# A nanobody against a Francisella lysozyme family protein

The target is a 25-like lysozyme family protein from Francisella philomiragia, possibly a single domain of it: MAYDRETGKQINDYIANIKQQITEILQTPKTTRLKNRKYGCELYKLIDKPINEQLKREVVRIVYEAIVEQLSQVKVLQVLVEVEFGKLVIHIEFEVNNQIDNTDVAIGNIYG

The starting binder is a nanobody: EVQLVESGGGLVQAGGSLRLSCVASGIIDDDDQMAWYRQPPGNERDWVATIFLGHTNYADSVKGRFTVSRDNAKNTLYLQMNSLEPEDTATYYCWDPFDRIWGQGTLVTVSS

The two are predicted to dock like this:
């Protein structure tokens, strides 16, 4: 995103920070943070399960709950799950500060 | 194979109310994301509301006036629209992100 003046740069940096926080939450197994055992998500429980429709629904639930619990400033419009070459790609569409954006997080290489 | 059918649209005066329904042909429950979008004449589809796991989110333009809800026993998603304004005139669509299925739409016209 090109910058307009200082306001545009600050907004883009903030949204980029939100995307980084989403990624870190989804890449962090719950209970690995000593000071915040609720931080992260439970996607690690799905390691080695077959990729099917039920697994995708469970991924959506886990991702959505993790984001709404830990990023109260974010409105989640939707969470989609795709399978690419044996790994899950999670697409999160969200709104923050009246701006809609999205980010992708790949699972499969993250825990293994 | 999941089909979504919207109903309840029509002509209403400004300040009026309508309740839209979206009936799913398959079983839906709290683990299924569901959303309402709308497409004003000559414009792109805009997000209206999302319901998932008992959480609801609304576009700022409808917050406080619209309420999304679901009745899992009837496989039905609702959009209660109060204090309607001419700017709410649009075709309203039910959306299932997991299955990537849109309903056919129901037209709401708000006259001044």

The site pairs a helical face of the target, from Glu53 to Val68, with a stretch of strand from Lys75 to Glu82. Numbering runs sequentially along each chain, without an antibody scheme. Every structure and binding change here is a computer prediction, not an observation.

## CDR2 and CDR3 across the site

Is the nanobody a worse binder after p.Thr50Gly? No, it is predicted to bind better, and this mutant becomes the current lead. Thr50, in CDR2, hydrogen-bonds to the backbone of target Leu77, whereas glycine makes no lasting contact. The contacts do not explain the gain.

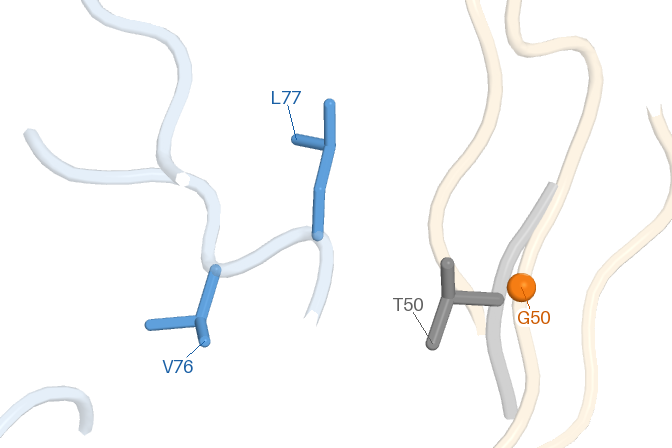
The p.Thr50Gly swap near target Val76 and Leu77, with the old side chain gray, the new one orange and target residues blue. Each close-up shows one of several predicted models, with close polar atoms joined by dashes; a bond that most other predictions lack is treated as absent in the text.

Might p.Asn57Val/p.Phe98Leu be expected to bind more poorly than the current lead? Yes, far poorer binding is expected, and the mutant is dropped. Binder Asn57 rests against target Lys75, while Phe98 in CDR3 lies on target Glu53, Lys56 and Arg57. The mutant has no reliable pose. Leucine may cover those long side chains less well than a flat ring, but either swap could be responsible.

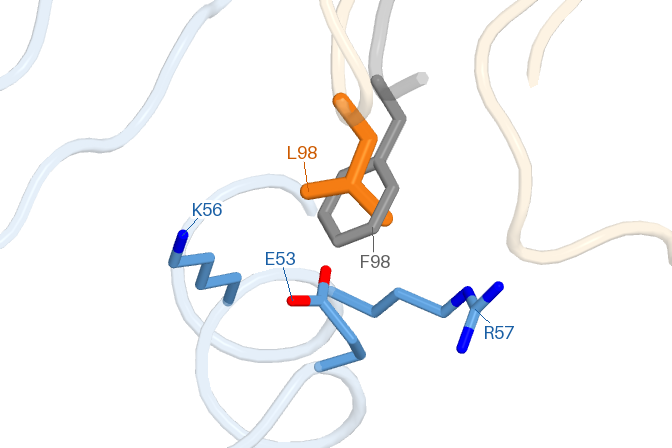
The p.Phe98Leu swap beside target Glu53, Lys56 and Arg57.

Is p.Asn57Tyr/p.Phe98Leu an improvement or a regression? A large predicted regression, again without a dependable pose. Both valine and tyrosine at binder position 57 fare badly alongside Leu98. That casts suspicion on the shared loss of Phe98, though neither mutant isolates it.

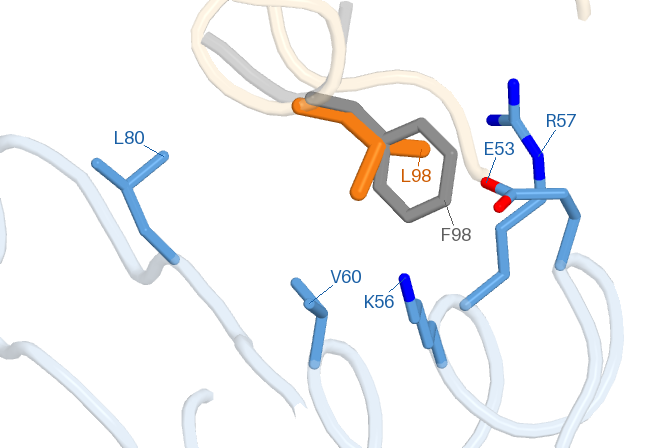
The p.Phe98Leu swap, overlaid on the earlier pose, near target Glu53, Lys56, Arg57, Val60 and Leu80.

Is the binder improved by p.Tyr58Phe/p.Asp99Leu? It appears not; modelled binding worsens greatly, and the pose becomes uncertain. Binder Tyr58 hydrogen-bonds to target Lys75 through its backbone, which phenylalanine retains, and binder Asp99 only grazes target Arg57. These contacts offer no clear reason for the loss.

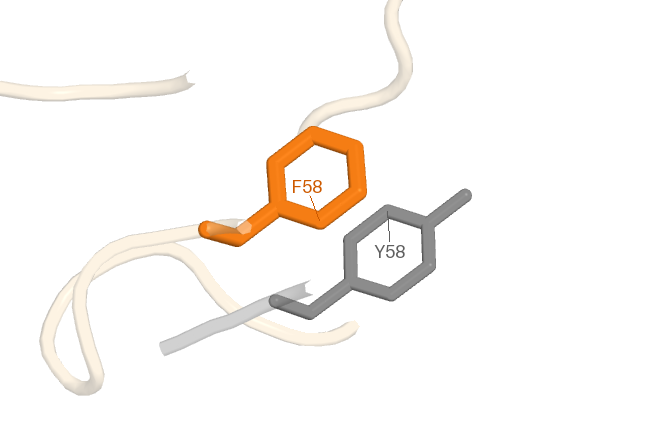
The p.Tyr58Phe swap, with no target residue near enough to draw.

## CDR2 against the helix

Would p.Leu53Arg/p.His55Tyr bind less well than the current lead? No, it is predicted to bind better, and both swaps carry forward. Binder Leu53 lies against target Arg61 and Glu65. Arginine keeps the Arg61 contact, despite their like charges, and forms a salt bridge with Glu65. Binder His55 rests on target Tyr64, while the larger tyrosine also reaches Glu65 and Val68. Either change could help.

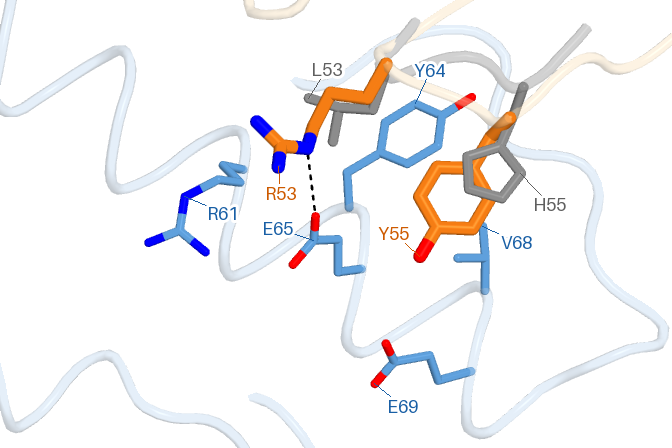
The p.Leu53Arg/p.His55Tyr swaps facing target Arg61, Tyr64, Glu65 and Val68.

Does p.Tyr55Gly leave binding intact? No, it severely impairs predicted binding, and no convincing pose remains. This lone swap removes the ring covering target Tyr64, Glu65 and Val68. That packing probably matters, although glycine may also loosen the loop.

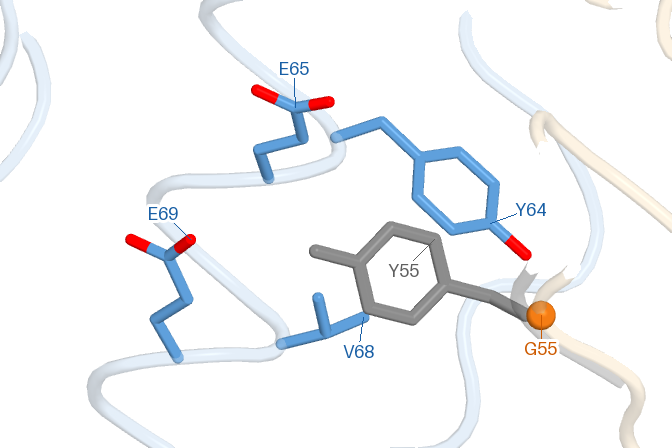
The p.Tyr55Gly swap, overlaid on the earlier pose, near target Tyr64, Glu65 and Val68.

Is the nanobody a worse binder after p.Arg53Val/p.Arg100Tyr? Yes, it is predicted to be much worse, with no trustworthy pose. Each swap removes a salt bridge: binder Arg53 pairs with target Glu65, and binder Arg100, in CDR3, with target Glu82. Neither neutral replacement can supply that charge, but their separate costs are unknown.

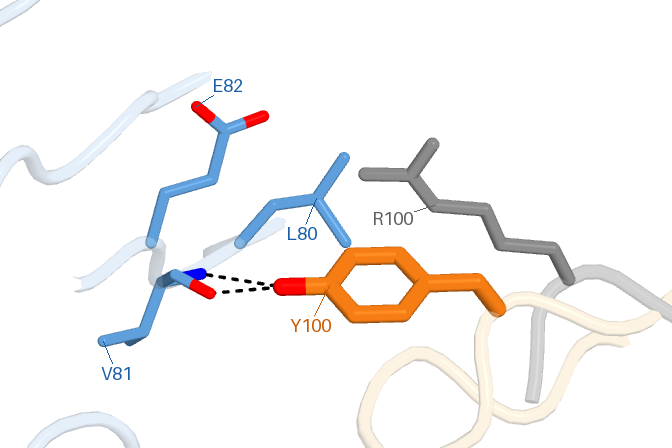
The p.Arg100Tyr swap near target Leu80, Val81 and Glu82.

Might p.Arg53Phe be expected to bind more poorly? Yes, poorer binding is expected, so arginine stays. Phenylalanine still lies against target Arg61 but cannot form the salt bridge to Glu65. The lost charge pair may contribute, or a rigid ring may fit here less well than a flexible chain.

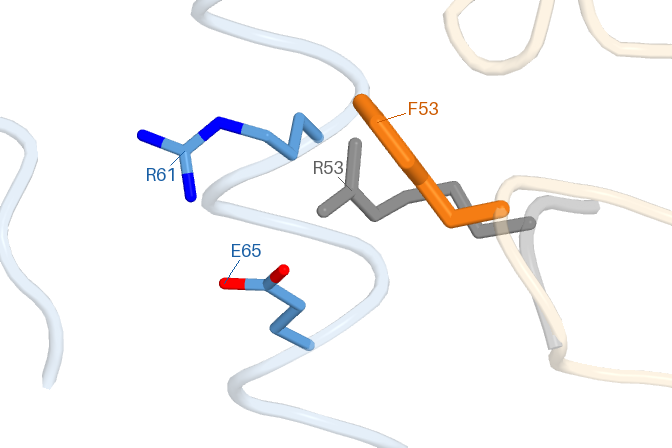
The p.Arg53Phe swap beside target Arg61 and Glu65.

## The three loops between helix and strand

Is p.Trp95Ile/p.Phe98Glu an improvement or a regression? A steep regression is predicted. Binder Trp95 hydrogen-bonds to target Gln78, while isoleucine makes no steady contact. Glutamate at binder position 98 gives up the phenylalanine's hold on target Glu53, Lys56 and Arg57, and touches Leu80 instead. A new salt bridge from binder Asp29 to target Arg57 apparently cannot make up for the two lost aromatics.

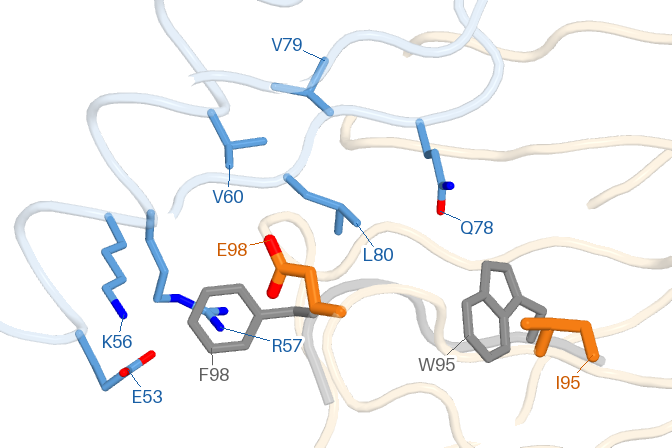
The p.Trp95Ile/p.Phe98Glu swaps among target Glu53, Lys56, Arg57, Gln78 and Leu80.

Is the binder improved by p.Tyr55Pro/p.Pro97Glu? It appears not; computed binding falls sharply, and the mutant cannot be placed reliably. It loses the ring over target Tyr64, Glu65 and Val68, along with binder Pro97, which rests on target Gln78. Because proline restricts the backbone, adding one and removing another might also reshape both loops.

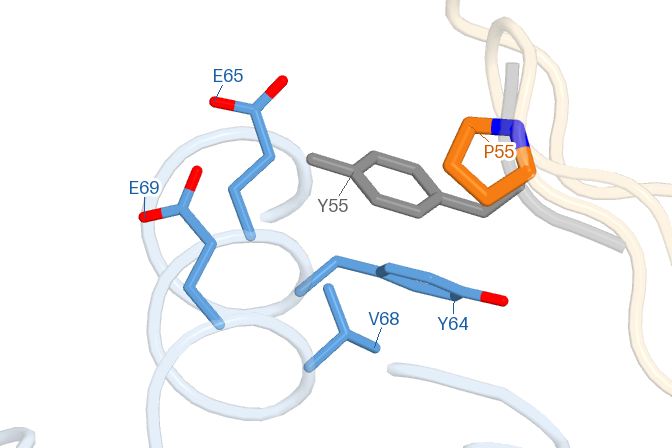
The p.Tyr55Pro swap, overlaid on the earlier pose, near target Tyr64, Glu65 and Val68.

Would p.Gln33Tyr/p.Tyr55Val bind less well than the current lead? Yes, far less well by prediction, and its pose is unresolved. Gln33, in CDR1, touches target Val60 and Val79 and hydrogen-bonds to the Val79 backbone. Tyrosine may be too bulky there, while valine is probably too short to replace binder Tyr55 on the helix.

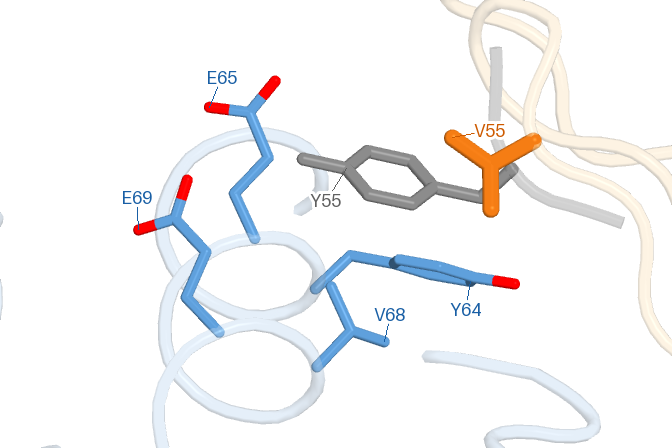
The p.Tyr55Val swap, overlaid on the earlier pose, near target Tyr64, Glu65 and Val68.

Does p.Asn57Ala/p.Asp99Arg leave binding intact? Yes, and it is predicted to improve it, making this the current lead. Binder Asn57 presses on target Lys75, whereas alanine just brushes Lys75 and Val76. Binder Asp99 has no stable contact by now, and its replacement sits near the like-charged target Arg57. Binder Asp60 also comes close to target Glu95, another like-charge pair. None of this obviously explains the gain.

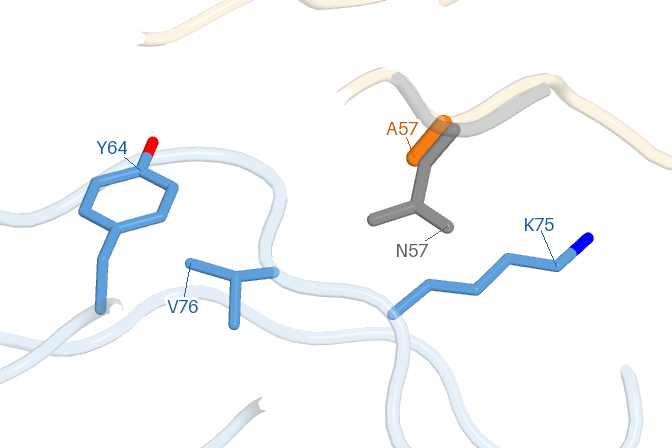
The p.Asn57Ala swap near target Tyr64, Lys75 and Val76.

Is the nanobody a worse binder after p.Gln33Ile/p.Phe52Trp? Yes, it is modelled as far worse, without a credible pose. Binder Gln33 now hydrogen-bonds to both target Tyr64 and the Val79 backbone, which an isoleucine side chain cannot do. Binder Phe52 nestles against target Val60, Arg61 and Tyr64, where tryptophan may be too large. Either could account for the loss.

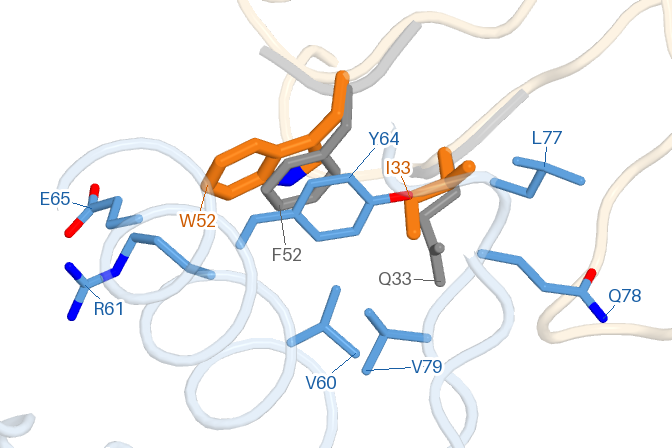
The p.Gln33Ile/p.Phe52Trp swaps, overlaid on the earlier pose, near target Val60, Arg61, Tyr64 and Val79.

## CDR2 and its neighbouring loops

Might p.Arg53Glu/p.Thr56Ile be expected to bind more poorly? Yes, weaker binding is expected. In the current lead, binder Arg53 lies on target Arg61 without its earlier salt bridge. Glutamate also lies there but gains no charge pair, and may be repelled by target Glu65. Binder position 56 makes no steady contact as either residue, though an indirect effect is possible.

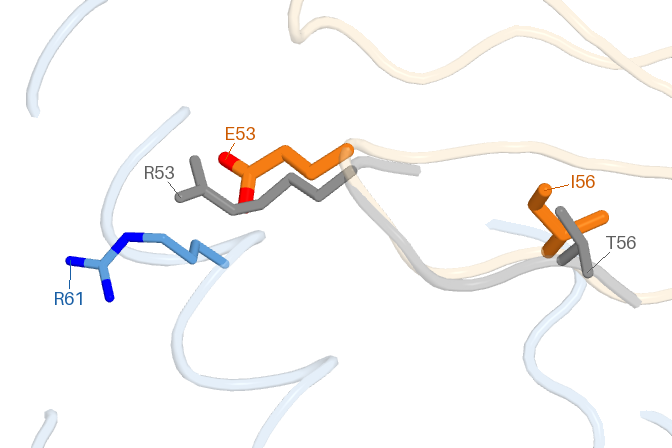
The p.Arg53Glu/p.Thr56Ile swaps, with target Arg61.

Is p.Tyr55Leu/p.Ala57Glu an improvement or a regression? A regression, according to the prediction. Binder Tyr55 now rests on target Tyr64, Val68 and Val76 and hydrogen-bonds to the Val76 backbone. Leucine loses that bond and only skims Tyr64 and Val68. The new glutamate touches target Lys75 without forming a salt bridge, and seemingly does not compensate.

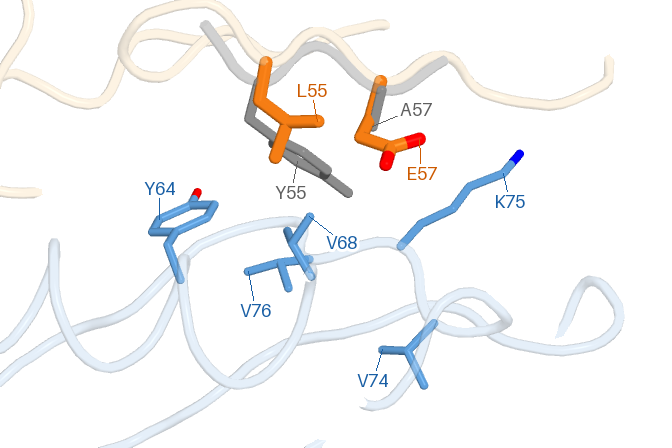
The p.Tyr55Leu/p.Ala57Glu swaps near target Tyr64, Val68, Lys75 and Val76.

Is the binder improved by p.Asp29Ile/p.Gly50Thr? It appears so; predicted binding improves, and this becomes the current lead. The restored Thr50 lies against target Leu77 and regains its backbone hydrogen bond, while binder Gln33 stops packing on target Val60 and Val79. Binder position 29 has no steady contact before or after. Since removing Thr50 helped earlier, either its value depends on its neighbours or Ile29 helps indirectly.

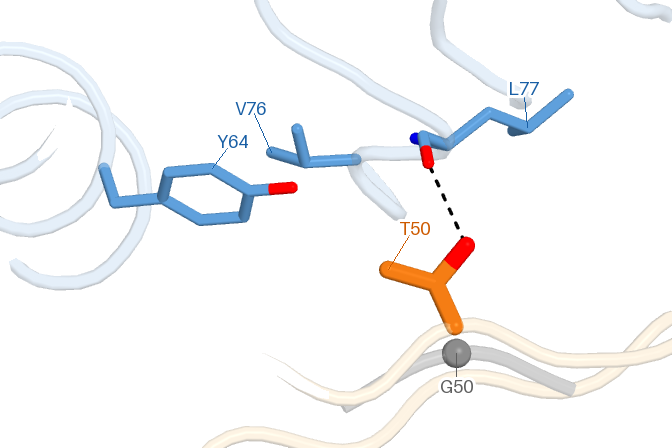
The p.Gly50Thr swap near target Tyr64, Val76 and Leu77.

Would p.Arg53Leu bind less well than the current lead? No, it is predicted to bind about as well, and arginine is retained. Leucine makes only slight contact with target Arg61 but removes the like-charge pairing, so the effects may cancel. This hints that Tyr55 supplied the earlier joint gain, although the surrounding residues have since changed.

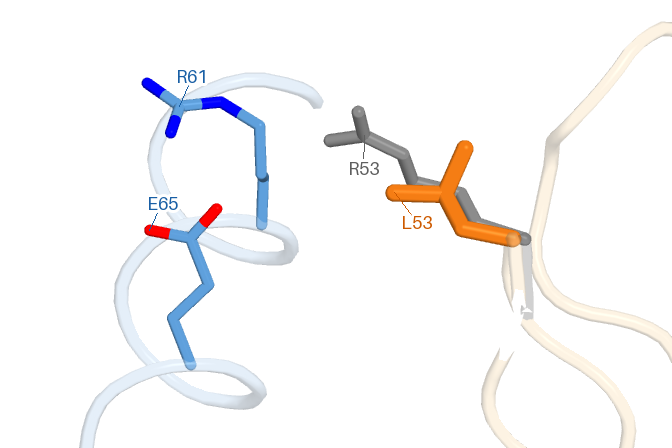
The p.Arg53Leu swap beside target Arg61 and Glu65.

Does p.Pro97Asp/p.Arg100Asn leave binding intact? No, modelled binding is badly impaired, and the mutant is dropped. Aspartate loses the proline's contact with target Gln78 and only grazes Lys56, Val79 and Leu80. Asparagine loses the salt bridge to target Glu82. Binder Phe98 gains contact with target Val60, but binder Thr50 stops packing on Leu77, and binder Tyr58 and Trp95 lose their hydrogen bonds. The grip along the strand seems to slip as a whole.

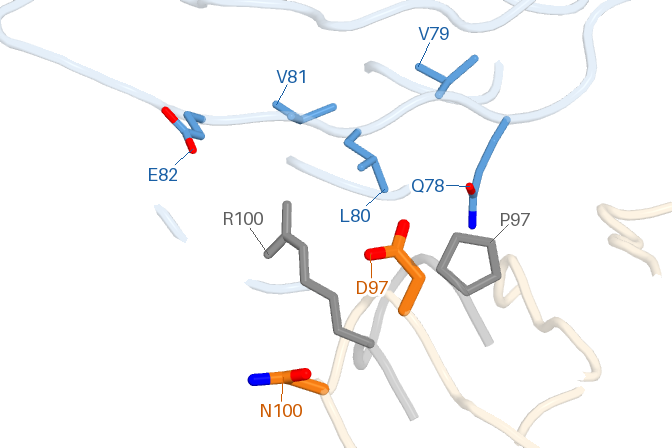
The p.Pro97Asp/p.Arg100Asn swaps along target Gln78 to Glu82.

## The whole interface

The best design is p.Asp29Ile/p.Leu53Arg/p.His55Tyr/p.Asn57Ala/p.Asp99Arg, with Thr50 back in place. It has a confidently modelled interface and is predicted to bind far better than the starting nanobody.

Its sequence is: EVQLVESGGGLVQAGGSLRLSCVASGIIIDDDQMAWYRQPPGNERDWVATIFRGYTAYADSVKGRFTVSRDNAKNTLYLQMNSLEPEDTATYYCWDPFRRIWGQGTLVTVSS

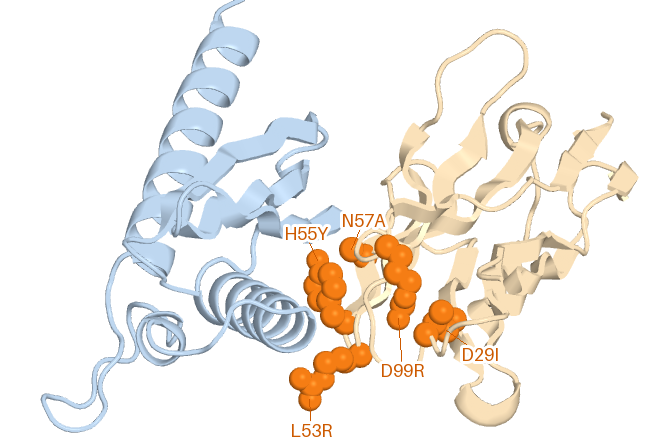
The final complex, with the target pale blue, the binder pale orange and side chains that differ from the start as orange spheres.

On the helix, the predictions favor aromatic cover. The clearest case is binder Tyr55 over target Tyr64 and Val68, reaching the Val76 backbone. They also favor keeping binder Phe52 on target Val60, Arg61 and Tyr64, and Phe98 on target Glu53, Lys56 and Arg57, though those two were changed only in pairs. Binder position 53 accepts arginine or leucine, while phenylalanine does worse.

Along the strand, they favor keeping the hydrogen bonds from binder Gln33, Tyr58 and Trp95 to target Val79, Lys75 and Gln78 respectively, with Pro97 against Gln78 and Arg100 paired with Glu82. This evidence also comes from paired swaps. Binder Asp32 and Asp60 form salt bridges with target Arg57 and Lys75, and Trp47 rests on target Leu77, but these remain untested. Alanine suffices at binder position 57, and position 50 has no fixed preference.

The predictions argue against shrinking the binder's contacting aromatics, replacing Gln33 with a hydrophobic residue, putting an acid at position 97 or removing the charge at position 100.